# A nanobody against an MmcQ/YjbR family DNA-binding protein

This site on an MmcQ/YjbR family DNA-binding protein from Bacteroidota poses a problem of mixed chemistry. Aromatic rings on a helix lie near loops rich in serines and acidic side chains, and a binder has to cover this surface while compensating the polar groups for the water they lose. All the complexes discussed here are computed models, and the binding outcomes are predictions drawn from them rather than measurements.

Target sequence: MDVFYSPYLNFLRQTVEHLPAVTEKLCFETPAFYVNDKLFARIREDGETLVINTEERDKWIEEDPDTFYITDHYLKSKYMLISLSSVKQVTLKELLTRAWKNRAPKKLLKLFEENNE

Starting nanobody: DVQLVESGGGLVQAGGSLRLSCAASGFTVSSYAMYWGRQAPGKGREWVSGIYNIGDQTAYAKSVKGRFTISRDNAKNTLYLQMNNLKPEDTALYYCARKGHGPNRNLYWGQGTQVTVSS

Folding the sequences together gives this model.
């Protein structure tokens, strides 16, 4: 599947549209989402694998290793792989929001939390 | 173990209809993106239709759009392909598929069910 025509890319764009100050640009030739010039999510070239920033990687992999995993490339990073073809929509939205929060500057995060009380 | 078993194929005259079934075990069909593909004699595999786990999205190859409908029944853990207004060029081995996940990214698919459309 060409990543630029992936229905998952469309869903990702719609989901992050509601997060402040997100920019989309290419990272390793595929769409990637940034806040404050920091990467928080990137869809891989297959159009079905998401690379996402997370603080709770081991917990997600233990809960659902069919969906959440790493490869050796990501072993010493704070990123996790998501198989988009098996992730629940509610979970993906939550993970995208958490990844954004992990990379957002404190001032922006404070404004976001005040608007979503 | 992941297992997919297709059925419902057969010989049908042009303009006719068939409903294919794909019984799944080892996973829940509603939790995964599921696909139908086909392979005509002497040709490569062709993607036919998909039903996605994100949203209520379905997608169809241009050659079958408007004639084929993909669906699933969660209670029966079964994927369907309703094929209407069949044409001789629809003659193929039809198979359902689920993409592999995690470190093992191979496709899981069944043995297929033969559809033959005569004039």
């Amino acid at each position: 599947m060409d990543v630029f025509y992936s229905p998952y890319l469309n869903f990702l764009r719609q989901t992050v549209e509601h997060l402040p100050a997100v920019t989309e640009k290419l990272c390793f030739e595929t769409p990637a989402f940034y806040v404050n010039d920091k990467l928080f999510a990137r869809i891989r070239e297959d159009g079905e694998t998401l690379v996402i920033n997370t603080e709770e990687r081991d917990k997600w992999i233990e809960e659902d290793p069919d969906t959440f995993y790493i490869t050796d490339h990501y072993l010493k990073s704070k990123y996790m792989l998501i198989s988009l073809s098996s992730v629940k929509q509610v979970t993906l939205k939550e993970l995208l929001t958490r990844a954004w929060k992990n990379r957002a500057p404190k001032k922006l995060l404070k404004l976001f939390e005040e608007n979503n009380e | 173990d992941v297992q997919l078993v297709e059925s419902g194929g057969g010989l049908v005259q042009a303009g006719g209809s068939l409903r294919l079934s794909c019984a799944a075990s080892g996973f829940t069909v509603s939790s995964y993106a599921m696909y139908w593909g086909r392979q005509a004699p002497g040709k490569g595999r062709e993607w036919v239709s998909g039903i996605y786990n994100i949203g209520d999205q379905t997608a169809y190859a241009k050659s079958v759009k408007g004639r084929f409908t993909i669906s699933r029944d969660n209670a029966k853990n079964t994927l369907y392909l309703q094929m209407n207004n069949l044409k001789p060029e629809d003659t193929a081995l039809y198979y359902c598929a689920r993409k592999g996940h995690g470190p093992n990214r191979n496709l899981y698919w069944g043995q297929g069910t033969q559809v033959t459309v005569s004039s």

Numbering is sequential along each chain and follows no antibody scheme. Every replacement is in the nanobody, and each mutant is compared with the parent sequence, meaning the best design up to that point.

## CDR3, CDR1 and the target's polar loops

The first mutant combines H101→T and L107→Y in CDR3. The starting nanobody cannot be placed reliably on the target, so neither old residue has contacts we can assign. The result is a predicted gain, and this becomes the parent sequence. T101 hydrogen-bonds to the backbone of target D66 and rests against D66 and S83, while Y107 makes no lasting contact. That points toward the threonine, but the two replacements are not tested separately.

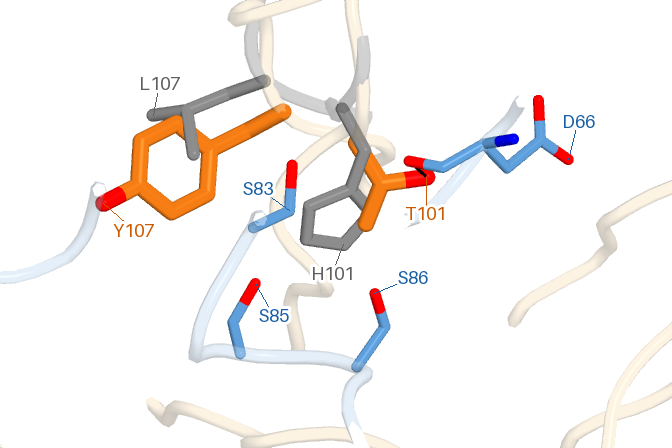
H101→T and L107→Y near target D66, S83, S85 and S86, with old side chains in gray, new ones in orange and target residues in blue. Throughout, dashed lines are the polar contacts of just the one model drawn; the text goes by what most predictions agree on, which may be fewer bonds.

Next, A33→Q in CDR1 is paired with T101→N. A33 lies against target S85, their backbones joined by a hydrogen bond, and T101 has the contacts just described. A large loss is predicted, and the model no longer settles on a binding mode. Either replacement could be responsible.

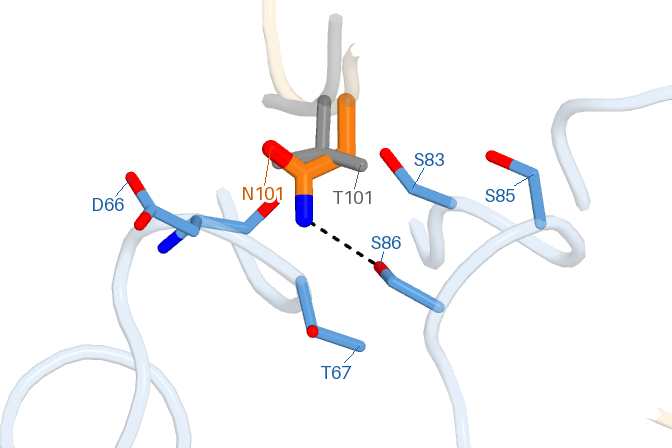
T101→N beside target D66, T67 and S83.

## CDR2 and the aromatic helix

Y52→E replaces a ring that leans on target P7 and Y8. This is expected to reduce affinity sharply. No trustworthy complex emerges, probably because glutamate gives up a broad packing surface and brings a charge to a largely nonpolar patch.

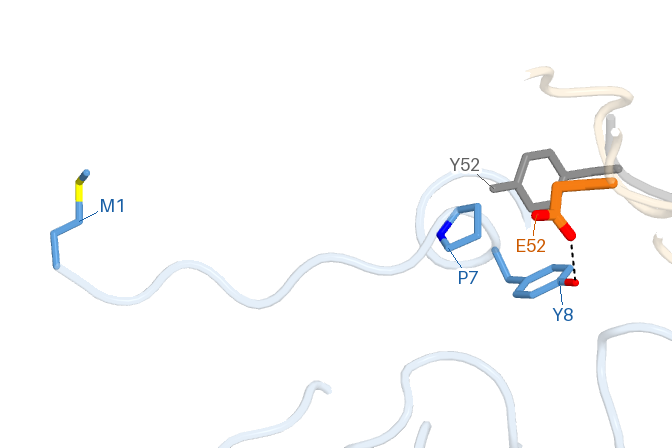
Y52→E with target M1, P7 and Y8.

I54→Y comes together with R105→E in CDR3. I54 nestles among target Y8, F11 and Q89, while R105 forms a salt bridge with target D46 and a hydrogen bond with T49. The pair is predicted to impair binding severely, leaving the nanobody's placement uncertain. Repulsion between E105 and target D46 is plausible, as is crowding by the tyrosine, and this mutant cannot distinguish them.

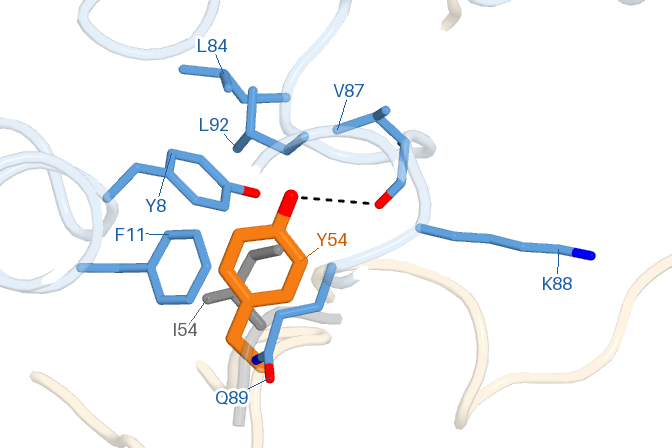
I54→Y among target Y8, F11, Q89 and L92.

## Around the serines and acidic residues

Another mutant carries Y32→G and G102→N. Y32 covers target S86, and the backbone of G102 hydrogen-bonds to target S83 and to the backbone of D66. The predicted loss is large, with no dependable complex to inspect. Removing the ring may cost packing, and asparagine may not fit where glycine brings the loop so close to the target.

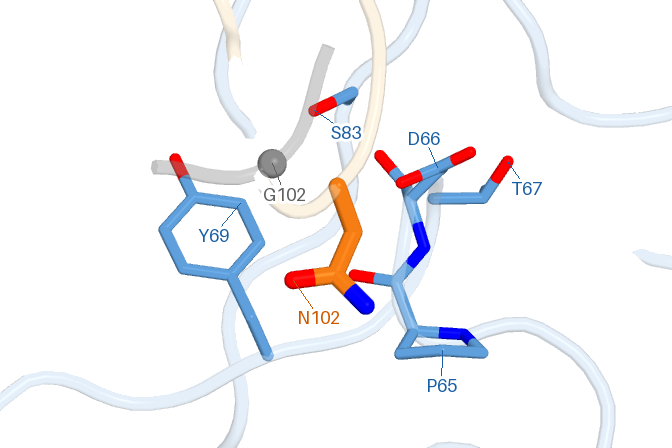
G102→N, overlaid on the parent sequence's pose, near target P65, D66, Y69 and S83.

T101→R puts a long cation in place of the threonine lying against target D66 and S83. It is expected to reduce affinity. Arginine does form a salt bridge with D66, but the nanobody's G102 loses its backbone hydrogen bonds to D66 and S83, and its G55 loses the bond to target Q89. The longer side chain seems to prevent the close approach those bonds need.

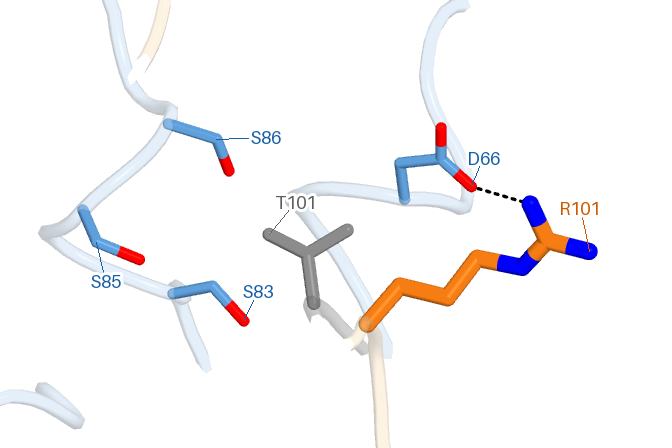
T101→R with target D66, S83, S85 and S86.

K99→P exchanges a lysine that forms salt bridges with target D46 and E48 and also lies along E48. Here there is a predicted gain, so P99 joins the parent sequence. Proline only grazes target E48 and S85, and the contacts do not explain the improvement. Its restricted backbone may hold CDR3 in a shape suited to binding.

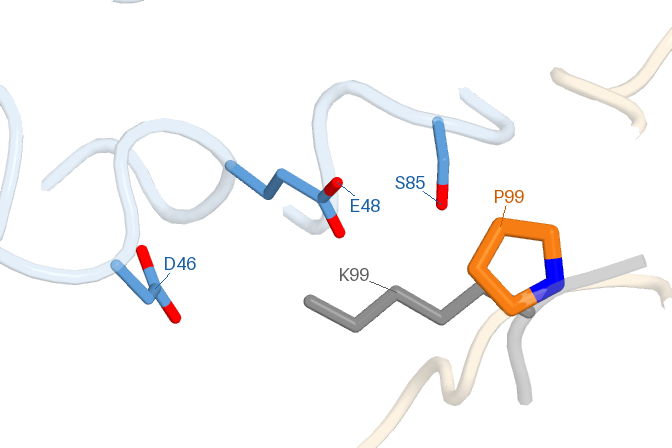
K99→P facing target D46, E48 and S85.

## CDR2 between loop and helix

N53→V alters an asparagine that sits against target S85 and hydrogen-bonds to Y8 and the backbone of L84, S85 and V87. Predicted binding is essentially unchanged, and the parent sequence keeps N53. Valine merely brushes target S85 and V87, and the nanobody's T101 loses its bond to the D66 backbone. However, I54 picks up packing against target V87 and L92, which may offset the missing hydrogen bonds.

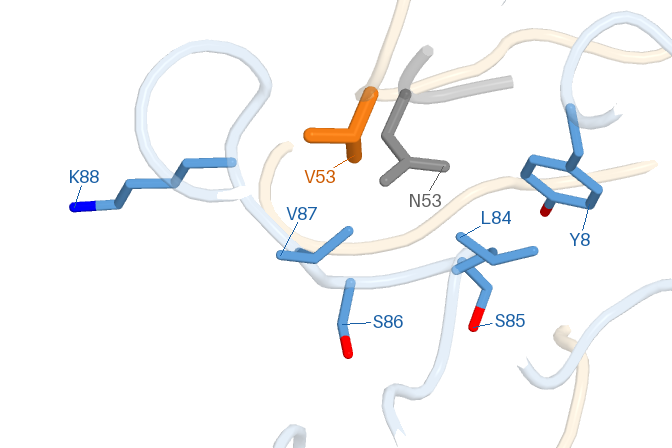
N53→V beside target Y8 and the loop from L84 to K88.

Q57→M changes a glutamine that touches target P7 and hydrogen-bonds to its backbone. The replacement is predicted to improve binding and is carried forward. Methionine spans target P7 and F11, and framework W47 now meets target M1, although T101 gives up its bond to the D66 backbone. A flexible, nonpolar side chain that reaches the phenylalanine is apparently worth more here than the glutamine's hydrogen bond.

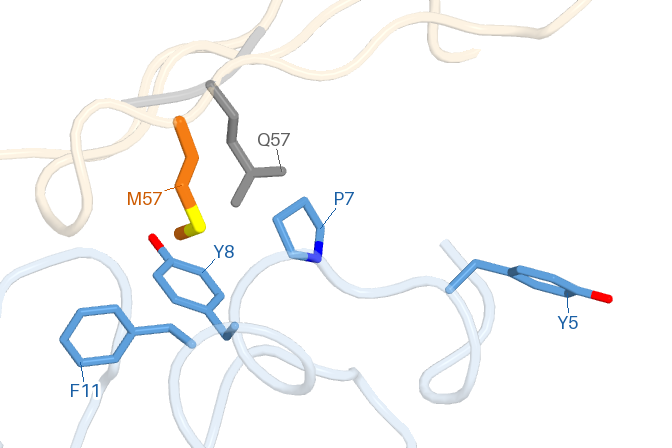
Q57→M with target Y5, P7, Y8 and F11.

M57→I then changes that contact with P7 and F11, alongside M34→V at a CDR1 position with no persistent target contact. The outcome is a predicted loss. Isoleucine only skims P7 and misses F11, while V34 stays out of the interface and T101 regains its bond to the D66 backbone. Shorter reach at 57 is a likely cause, though an effect of V34 within the nanobody cannot be excluded.

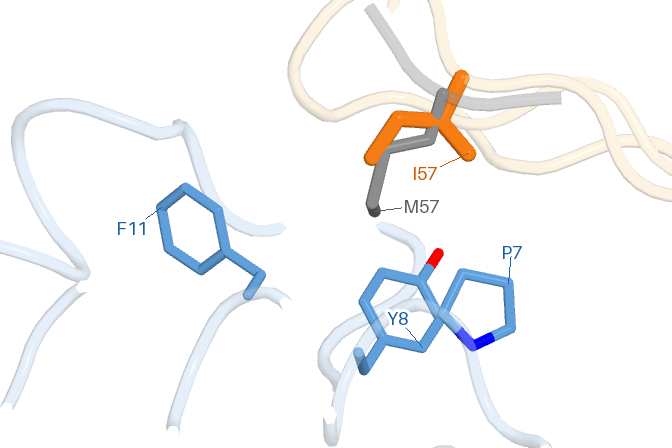
M57→I near target P7, Y8 and F11.

## Backbone contacts across the CDRs

A33→Q now appears alone, at the alanine that lies backbone to backbone with target S85. Affinity is expected to fall steeply, and the complex is no longer well defined. There is probably no room for glutamine where the chains run so close. This replacement could account for the earlier loss with T101→N, so the effect of that asparagine remains unknown.

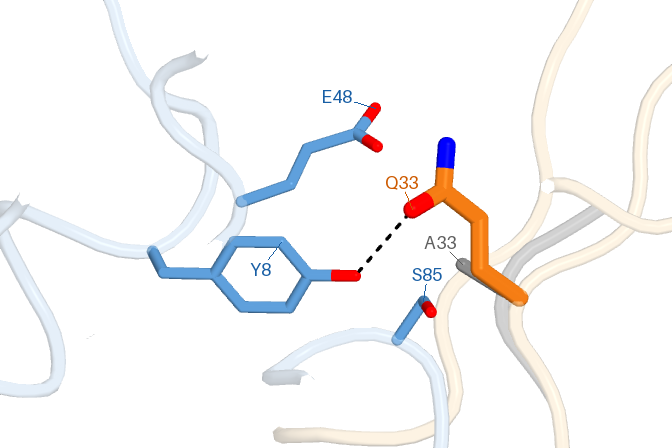
A33→Q with target Y8, E48 and S85.

G55→Y adds a ring to a residue whose backbone hydrogen-bonds to target Q89. The models predict a large loss. Tyrosine keeps that bond and contacts target F11 and Q89, and the nanobody's Y32 and T101 gain hydrogen bonds to D66. Yet M57 comes off target F11, and W47 off M1. The ring may be competing with methionine for the same phenylalanine.

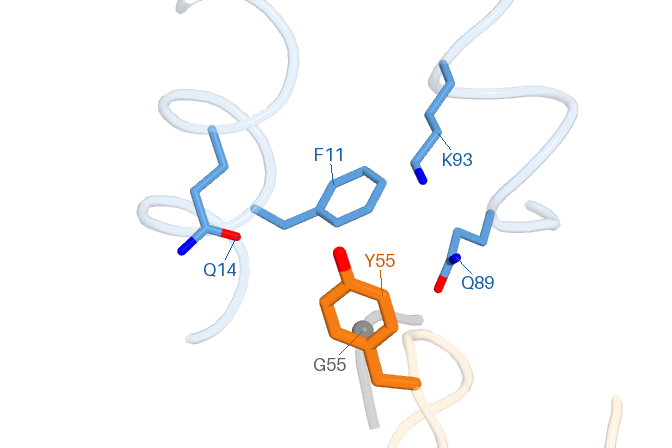
G55→Y near target F11, Q14, Q89 and K93.

N53→T shortens the side chain that, in this parent sequence, touches target S85 and bonds to Y8 and the backbone of L84 and V87. It is predicted to impair binding greatly. Threonine makes only glancing contact with that loop, and W47 leaves target M1, although R105 gains a salt bridge with target E48. Lost hydrogen bonds cannot be the whole story, since valine is tolerated in an earlier parent sequence. The difference may be that no extra I54 packing compensates here.

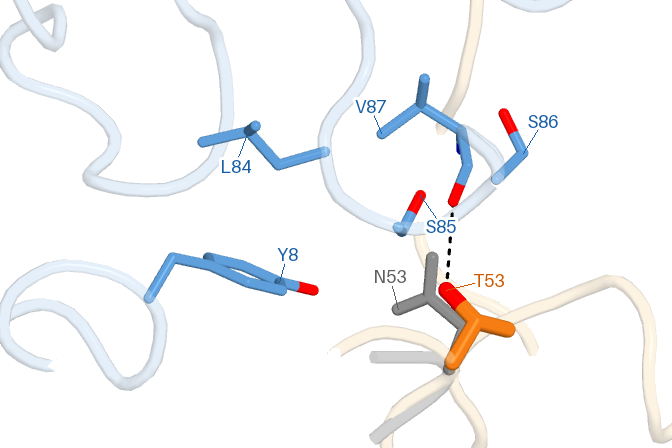
N53→T beside target Y8, L84, S85 and V87.

G102→P alters the glycine whose backbone bonds to target D66 and S83. A large predicted loss follows. Proline presses against target D66 and Y69, and R105 finds S83, but the glycine's hydrogen bonds are gone. The nanobody's Y35 also loses its bond to target E48, while W47 and M57 lose M1 and F11. Proline lacks an amide hydrogen and restricts the backbone, which probably disturbs how the whole nanobody sits.

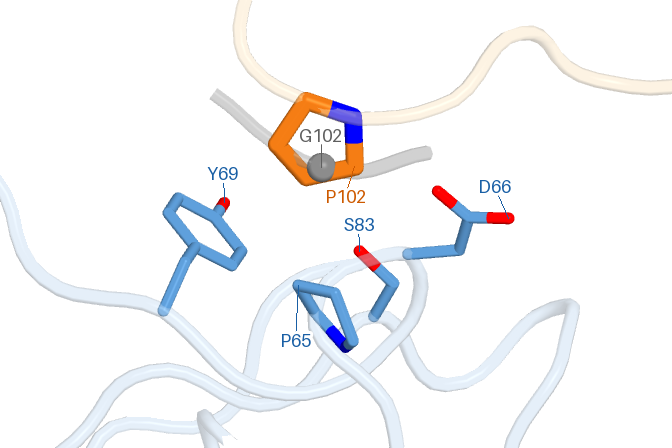
G102→P with target P65, D66, Y69 and S83.

## Side chains along the helix and loops

I54→F and P99→R together replace the isoleucine against target Y8, F11 and Q89 and the proline now resting on S85. The combination is expected to reduce affinity. Phenylalanine extends its packing to target V87 and L92, and arginine forms salt bridges with D46 and E48. Meanwhile, backbone bonds from G55 to target Q89 and from G102 to S83 disappear, as does the contact of M57 with F11. Either larger side chain could be displacing its neighbors.

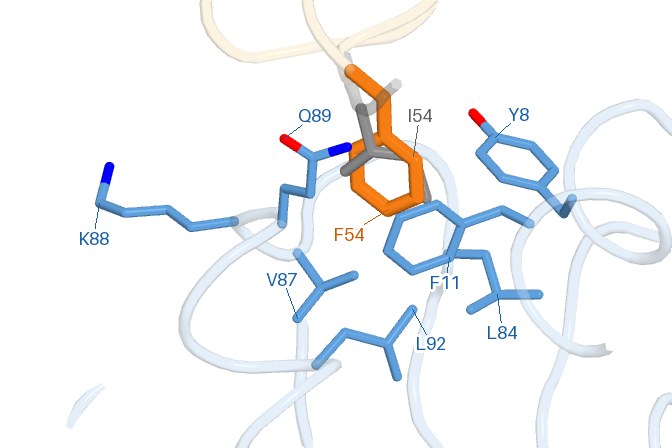
I54→F among target Y8, F11, V87, Q89 and L92.

Y32→E swaps the ring over target S86 for a carboxylate. The predicted loss is substantial. Glutamate hardly reaches S85 and S86, and M57 slips off target F11. Lost packing is the likely cost, perhaps compounded by adding negative charge near an acidic surface.

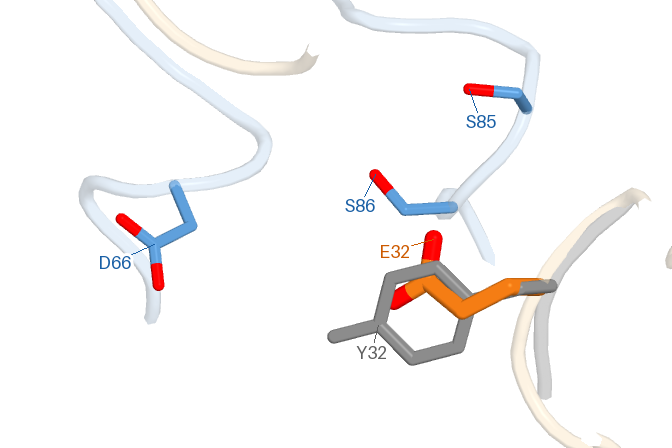
Y32→E near target D66, S85 and S86.

T101→Y replaces a threonine that at this stage hydrogen-bonds to target D66 and touches S83. This is predicted to impair binding strongly. Tyrosine lies against D66 without the hydrogen bond or the S83 contact, and M57 loses target F11. As with arginine, the side chain appears too large for the position.

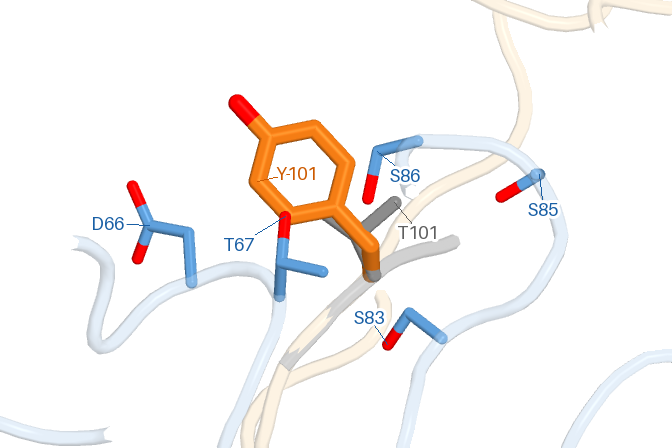
T101→Y with target D66, T67 and S83.

N53→T and M57→V jointly change the asparagine bonded to target Y8, L84 and V87 and the methionine across P7 and F11. Together they give a predicted loss. Threonine lightly contacts target S85, V87 and Q89, and valine reaches only P7. The penalty is milder than for N53→T alone, possibly because I54 gains packing on target V87 and T101 recovers its bond to the D66 backbone.

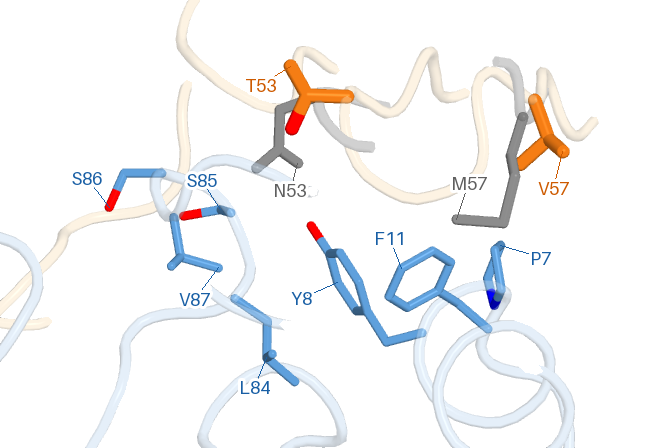
N53→T and M57→V with target P7, Y8, F11 and the loop from L84 to V87.

## The whole interface

The best design overall carries H101→T, L107→Y, K99→P and Q57→M, which together are expected to enhance affinity greatly over the start.

Its sequence: DVQLVESGGGLVQAGGSLRLSCAASGFTVSSYAMYWGRQAPGKGREWVSGIYNIGDMTAYAKSVKGRFTISRDNAKNTLYLQMNNLKPEDTALYYCARPGTGPNRNYYWGQGTQVTVSS

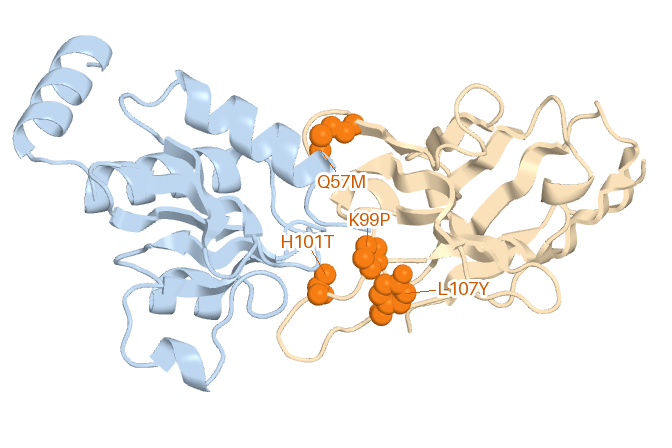
The final complex, with the target in pale blue, the nanobody in pale orange and the side chains that differ from the start as orange spheres.

On the helix bearing target P7, Y8 and F11, the predictions favor nonpolar packing from CDR2: a ring at 52, isoleucine at 54 and a long, flexible methionine at 57. Along the target's loops they favor a close fit, with A33, G55 and G102 offering backbone hydrogen bonds and a compact threonine at 101. N53 bonds to the target backbone, though valine is tolerated there in one background. The nanobody's Y32 covers target S86, its Y35 and R105 engage target E48 and D46, and proline is preferred to lysine at 99.

The predictions argue against added bulk at 33, 55 and 101, proline at 102, threonine at 53 and glutamate in place of the rings at 32 and 52. Short, branched side chains at 57 also look unpromising, though they are seen only in double mutants. In these models, an extra salt bridge or ring contact does not pay when it comes at the expense of the backbone hydrogen bonds or of methionine's reach to target F11.